# A nanobody on the helical surface of a hemerythrin

The starting design is a nanobody (VHH) whose three binding loops, CDR1 to CDR3, lie against the helices of a hemerythrin from a Bacteroidales bacterium. All structures and changes in binding described here are computed, not measured.

Target sequence: MNLFDWNENYSVNIKSIDEDHQGMFRIINQLYDAISHGKTKGILTEIIAQLVDYTKTHFRREELFFSTTNYPDSVDHKIQHELFIEKIETLKNQFEAEGKQISVELIKFLSDWLINHILISDKKYMVHLKKYGLV

Starting nanobody: QVQLQESGGGLVQAGGSLRLSCTYSGQTSDIFYMGWFRQAPGKERETVATIRSKDGPTQYADAVKGRFTISRDNAKDTVYLEMNSLKPEDTAVYYCASASYDSPGGRFDNWGQGTQVTVSS

Structure prediction before any mutation:
Amino acid sequence: MNLFDWNENYSVNIKSIDEDHQGMFRIINQLYDAISHGKTKGILTEIIAQLVDYTKTHFRREELFFSTTNYPDSVDHKIQHELFIEKIETLKNQFEAEGKQISVELIKFLSDWLINHILISDKKYMVHLKKYGLV
Amino acid sequence: QVQLQESGGGLVQAGGSLRLSCTYSGQTSDIFYMGWFRQAPGKERETVATIRSKDGPTQYADAVKGRFTISRDNAKDTVYLEMNSLKPEDTAVYYCASASYDSPGGRFDNWGQGTQVTVSS
Repeated sequence: MNLFDWNENYSVNIKSIDEDHQGMFRIINQLYDAISHGKTKGILTEIIAQLVDYTKTHFRREELFFSTTNYPDSVDHKIQHELFIEKIETLKNQFEAEGKQISVELIKFLSDWLINHILISDKKYMVHLKKYGLV
Repeated sequence: QVQLQESGGGLVQAGGSLRLSCTYSGQTSDIFYMGWFRQAPGKERETVATIRSKDGPTQYADAVKGRFTISRDNAKDTVYLEMNSLKPEDTAVYYCASASYDSPGGRFDNWGQGTQVTVSS
């Protein structure tokens, strides 16, 4: 069962970034499916770690594009990335300590954050990065 | 539910200084970042300086590095922006904002009303 289905409304018209976002959707859907099927804490922990690592790599890609193009809102965007990492690390630690009773909070955070960040904040950089030929 | 109130704006000569203040109240334990932003006429709002609530790391826009300092006084629930060596290009409405731990998409989601800073040549 998928929490997210990719569609063109999520696209920022930059192939590498869209591929990153699609990868994040896949890992979040894997986590959602594993929770729904009662998979072990060890399996859920591995998927959460995979998501954290994938997301950090994706954020580094975006931040590199910001620095090489002098994106005016790069400081604000990086803070949003830091907020996500701080929150996901906190929820990951709570999950490791408390198990399944915080799984719903984790999934809600991931879904709310990702949709809002992509549709609002990531869409803002489309015009700027396109000027520098990023596709 | 964080309320923000700016003060300290005004008219100042180029090369002068101002100190902006922002008091915050309400559910302040949920604050992750505080920041100062500005919007000049006909331009998009931009980040000036930010400070992380938990442990105090700061970041600055390149245009203000070395001239502006953000700081926080937890005893007064106030964040400050010390602005030195002001230039006409610093003329803008300055906004205080906060990002909470549960803000949608990690954005700054609470904003003050803004305070005008005008730097004359």

Numbering runs sequentially along each chain, not by an antibody scheme, and residues belong to the binder unless marked as the target's. In CDR1, F32 rests on target E82 and L83, while Y33 hydrogen-bonds to target E82. Y33, T50 and F108 gather around target I79, and T47 and Q59 meet target V75. K54 forms a salt bridge with target E86, and R107 lies against target I120.

Each step mutates the best design so far and is compared with it.

## CDR3 and its neighbour CDR1

Step 1. Y101 in CDR3 only grazes target L83, E86 and K87. What does Y to G at position 101 do?

Result: The variant is a poorer predicted binder and is dropped. It cannot be placed reliably on the target. Glycine may leave the loop too flexible, or the ring may support its shape.

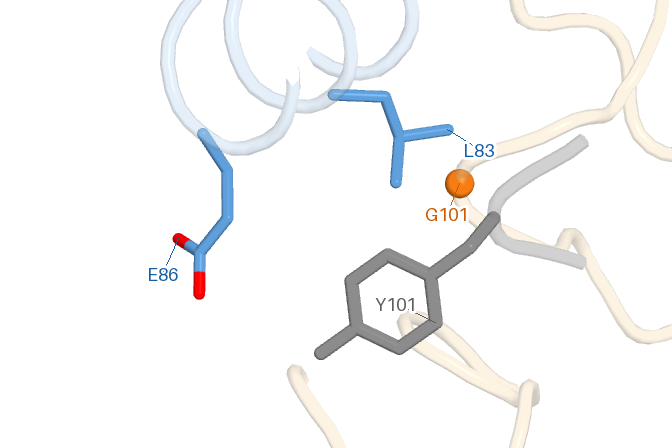
Y to G at position 101, with the old side chain in gray, the new residue in orange, and target L83 and E86 in blue. Here and below, any dashes link polar atoms that lie close in one sampled model; a bond that most other predictions lack is treated as absent in the text.

Step 2. Four mutations come together: T to I at position 28, D to N at position 30, M to V at position 34 and P to K at position 104. The three CDR1 residues have no lasting target contact, and P104 brushes target N116. How does the set fare?

Result: It is expected to help and is carried forward. None of the new residues holds a consistent contact here, although Y101 now settles against target L83. The loops may have shifted, but no single mutation can take the credit.

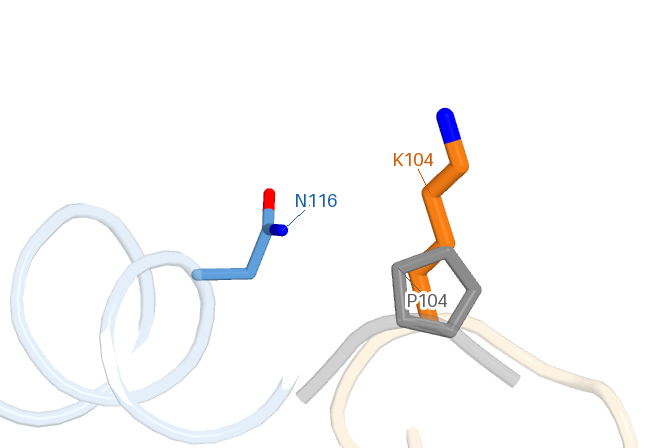
P to K at position 104, beside target N116.

Step 3. G105 makes only faint contact with target Q80, W113 and H117. What follows from G to F at position 105?

Result: The mutation is expected to enhance affinity and is kept. F105 lies against target W113 and N116, probably covering surface that glycine leaves open. Elsewhere, T50 gains contact with target V75, R107 meets target Q80, and the S103 backbone hydrogen-bonds to target K87.

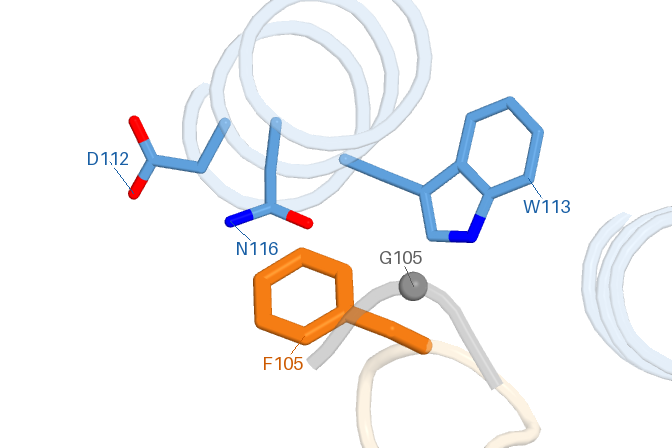
G to F at position 105, with target D112, W113 and N116.

Step 4. In the best design so far, Y101 makes a backbone hydrogen bond to target K87. What is the effect of Y to S at position 101?

Result: It is predicted to be strongly deleterious, so Y101 stays. Serine keeps the backbone bond, but K104 loses a salt bridge to target D112, and R107 loses its contacts with target Q80 and S121. Together with the glycine variant, this suggests that the tyrosine's bulk helps organize CDR3.

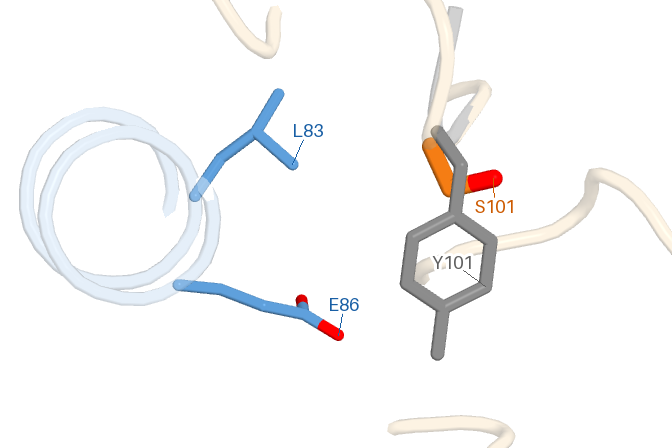
Y to S at position 101, near target L83 and E86.

Step 5. K104 now leans on target F109 and pairs its charge with target D112. How does K to W at position 104 compare?

Result: This is a much poorer predicted binder, and lysine remains. Tryptophan contacts target F109 and W113 and makes a backbone hydrogen bond to the latter, but the salt bridge is gone. So are the links from S103 to target K87 and from R107 to target Q80 and N116. The rigid ring seems to make its own contacts at its neighbours' expense.

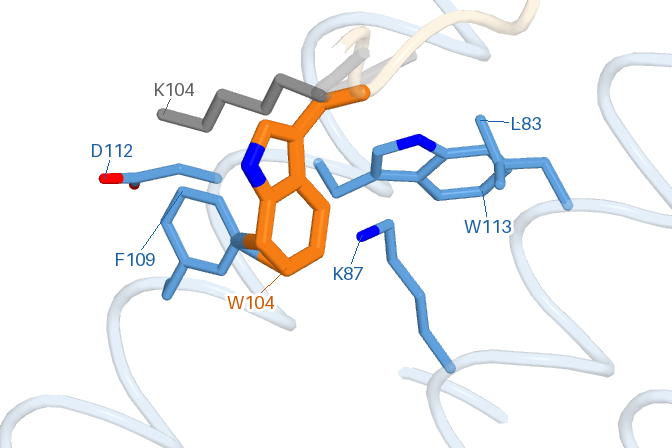
K to W at position 104, with target residues including F109, D112 and W113.

## CDR1, CDR2 and the target's glutamates

Step 6. R52 in CDR2 forms a salt bridge with target E82. What happens with R to V at position 52?

Result: The mutation is expected to reduce affinity sharply and is set aside. No dependable bound arrangement emerges. Short, uncharged valine cannot pair with a carboxylate, which probably accounts for the loss.

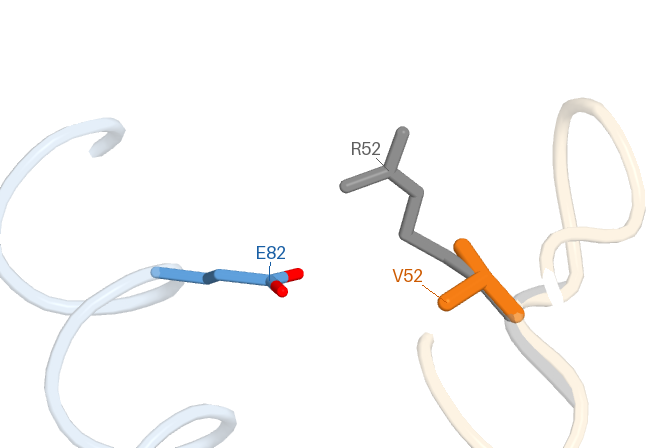
R to V at position 52 beside target E82, with the variant laid onto the earlier design's pose.

Step 7. Y33 sits against target I79 and E82 and hydrogen-bonds to the glutamate. What comes of Y to F at position 33?

Result: It is expected to hurt badly, and tyrosine is retained. The variant's placement on the target is uncertain. Since only the hydroxyl is removed, its bond to target E82 is the likely missing piece.

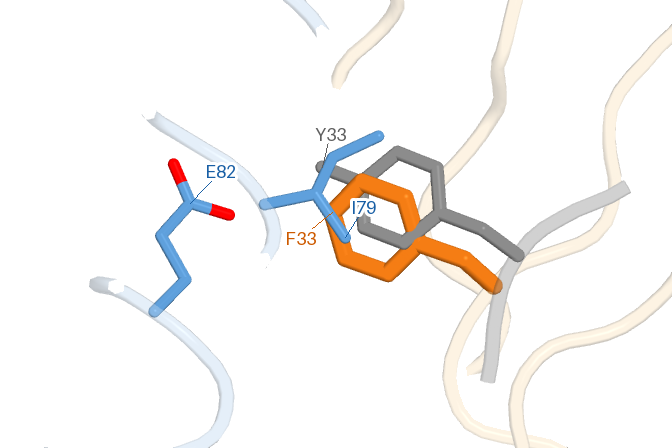
Y to F at position 33, with target I79 and E82.

Step 8. Next door, F32 covers target I79, E82 and L83. How does F to Y at position 32 turn out?

Result: The change is predicted to be about neutral, so F32 stays. Tyrosine preserves the packing, extends it to target E86 and hydrogen-bonds to both glutamates. Those bonds may only repay the cost of stripping water from the polar groups.

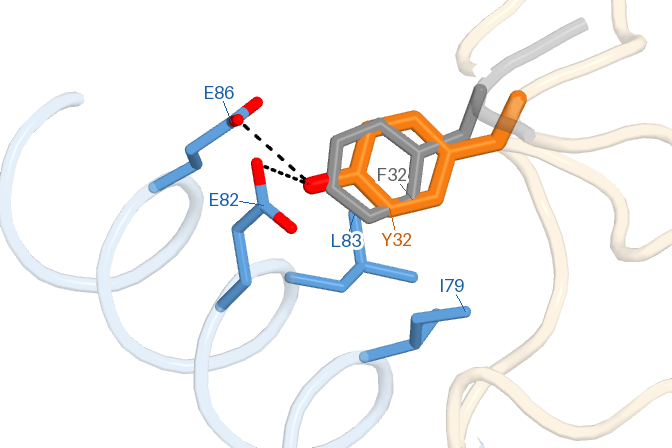
F to Y at position 32, among target I79, E82, L83 and E86.

Step 9. P57 in CDR2 has no persistent contact with the target. What does P to V at position 57 bring?

Result: The variant is a better predicted binder and becomes the best design so far. Valine makes no persistent contact either, so contacts do not explain the gain.

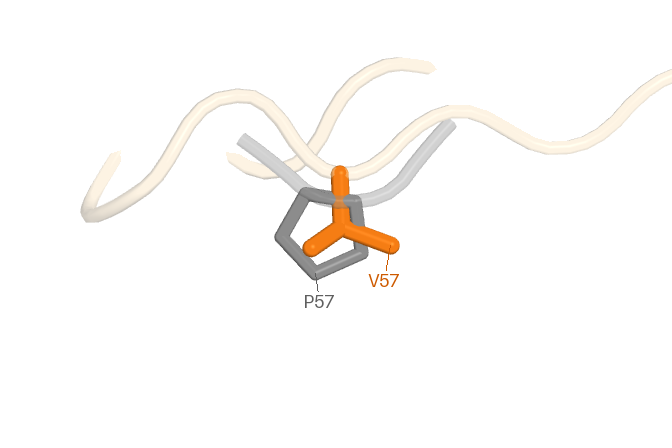
P to V at position 57, with no target residue close enough to be drawn.

## Across the helices, from target V75 to S121

Step 10. Y33 engages target I79 and E82, F105 rests on target W113 and N116, and G106 skims target I79, Q80 and L83. R107 lies along target Q80 and I120 and hydrogen-bonds to target N116 and S121. What is the joint effect of Y to H at position 33, F to Y at position 105, G to R at position 106 and R to L at position 107?

Result: The set is predicted to be highly deleterious and is discarded. It yields no trustworthy model of the complex. Altering three well-connected residues while adding bulk at a glycine could disrupt the fit in several ways, and these cannot be separated.

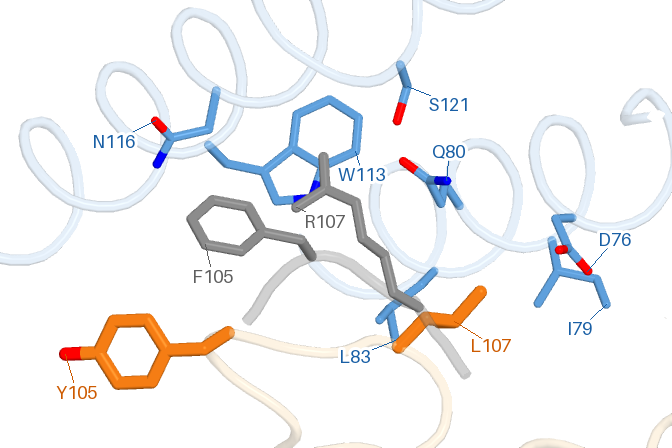
R to L at position 107 and F to Y at position 105, with target residues including Q80, W113, N116 and S121.

Step 11. T50 nestles against target V75 and I79. What happens with T to Y at position 50?

Result: A much poorer predicted binder emerges, so threonine stays. Tyrosine keeps target V75 but loses target I79. Hydrogen bonds from T47 to target D76 and from S103 to target K87 disappear, and Q59 leaves target V75. The ring is probably too large for the space and displaces the binder.

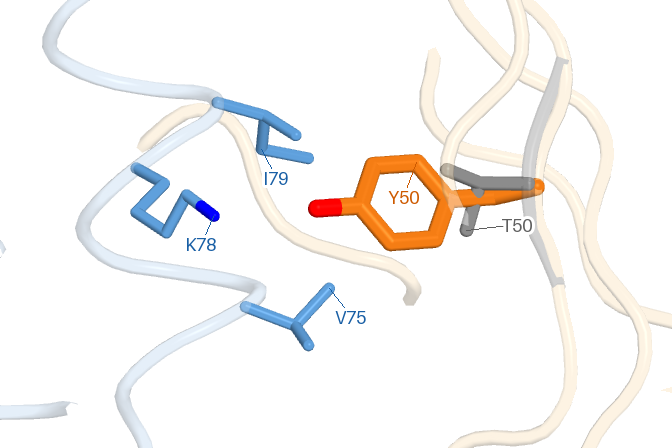
T to Y at position 50 near target V75, K78 and I79, with the old binder laid onto the new pose.

Step 12. F105 presents its ring to target W113 and N116. How does F to Q at position 105 fare?

Result: It is expected to hurt and is not adopted. Glutamine holds on to target N116 but not target W113. The backbone bond to target K87 passes from S103 to Y101, and K104 leaves target F109. R107 loses its bond to target N116 and approaches the like charge of target K124. As with glycine here, the shortfall is plausibly the lack of a ring against the target's tryptophan.

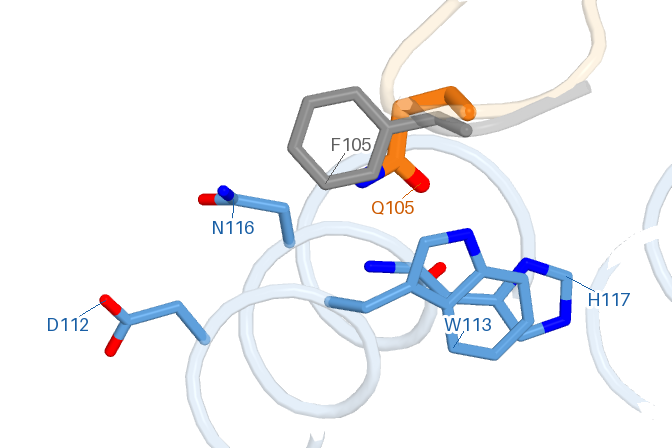
F to Q at position 105, with target D112, W113, N116 and H117.

Step 13. R107 spans target Q80 and I120, with hydrogen bonds to target N116 and S121. What does R to K at position 107 do?

Result: The swap is expected to reduce affinity greatly, and arginine remains. Lysine only brushes target Q80 and I120 and makes neither bond, while T50 loses target V75. Charge alone appears insufficient, perhaps because arginine's longer reach and flat, branched tip let it serve several partners.

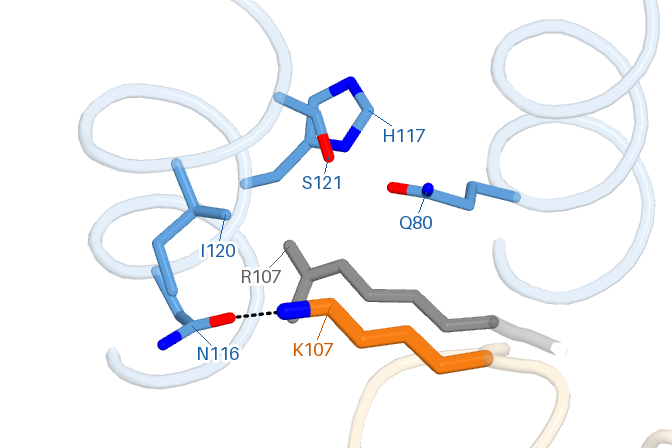
R to K at position 107, with target Q80, N116, H117, I120 and S121.

## Around target I79 and L83

Step 14. A99, at the base of CDR3, has no regular contact with the target. What follows from A to V at position 99?

Result: The mutation is predicted to be strongly beneficial and is carried forward. Valine just reaches target I79 and L83. Such light contact hardly explains so large a gain, though the extra methyl groups may fill a gap or brace the loop.

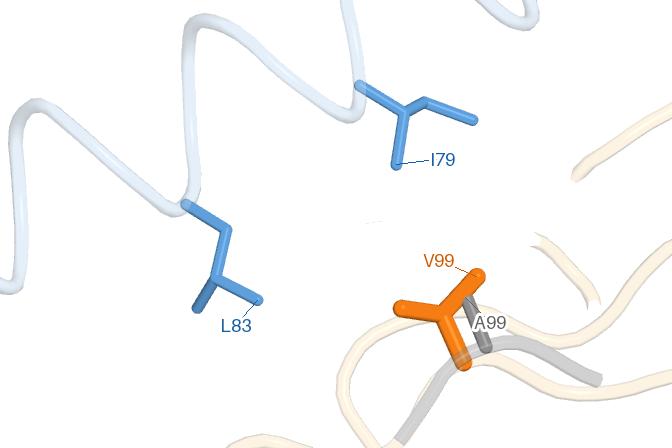
A to V at position 99, near target I79 and L83.

Step 15. F32 still lies across target I79, E82 and L83. How does F to L at position 32 compare?

Result: Leucine gives a poorer predicted binder and is not kept. Of the three partners it retains only target L83, and K54 loses its salt bridge to target E86. Although hydrophobic, leucine probably lacks the breadth to cover this patch.

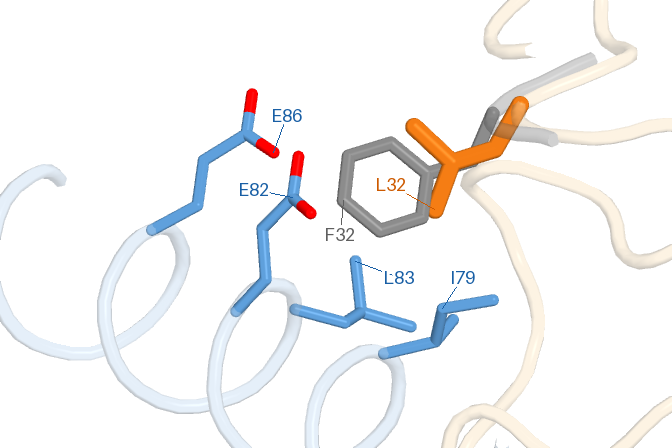
F to L at position 32, with target I79, E82, L83 and E86.

Step 16. With F32 again on target I79, E82 and L83, what is the effect of F to T at position 32?

Result: It is expected to reduce affinity, so phenylalanine stays. Threonine scarcely reaches target L83, and Y33 shifts its packing from target E82 to target L83. The pattern across the variants suggests that this site prefers an aromatic ring.

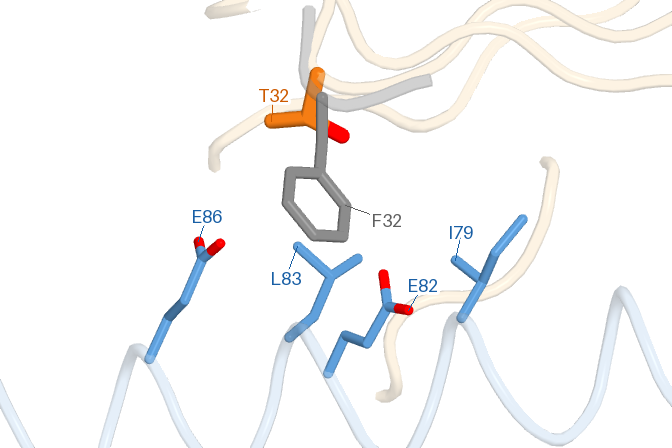
F to T at position 32, beside target I79, E82, L83 and E86.

## The whole interface

The overall best design comes from step 14 and is a far better predicted binder than the start, with a confidently modelled interface. It carries I28, N30, V34 and K104 from step 2, F105 from step 3, V57 from step 9 and V99 from step 14.

Final nanobody: QVQLQESGGGLVQAGGSLRLSCTYSGQISNIFYVGWFRQAPGKERETVATIRSKDGVTQYADAVKGRFTISRDNAKDTVYLEMNSLKPEDTAVYYCASVSYDSKFGRFDNWGQGTQVTVSS

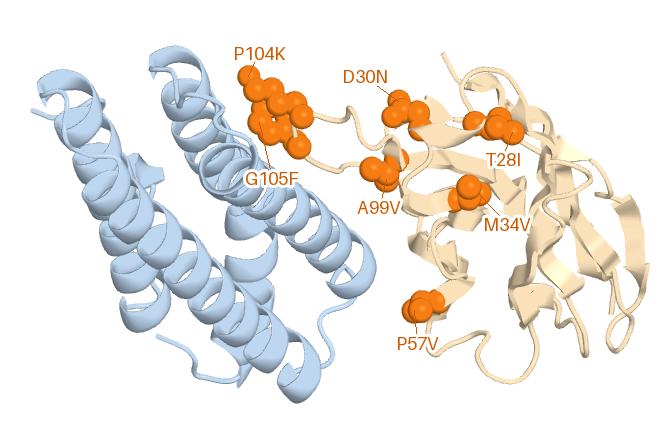
The whole final complex, with the target in pale blue, the binder in pale orange and the side chains that differ from the start as orange spheres.

Around target V75, I79 and L83, the predictions favor close, well-sized packing: an aromatic ring at binder position 32, compact threonine at 50 and valine at 99. T47, Q59 and F108 also line this region, but are untested. The target's glutamates call for polar partners, with the Y33 hydroxyl and the R52 charge meeting target E82, and K54 pairing with target E86.

In CDR3, the predictions favor phenylalanine at 105 against target W113, and arginine at 107 for target N116 and S121. Lysine is preferred to tryptophan at 104, although in the final model it contacts target F109 and W113 without the earlier salt bridge. Tyrosine at 101 and valine at 57 are also favored, possibly through loop shape.

The changes to avoid, on these predictions, are shrinking binder positions 32 or 101, putting large rings at 50 or 104, and removing the charge at 52 or the ring at 105. Even conservative swaps at 33 and 107 are strongly disfavored, most likely because they give up specific hydrogen bonds.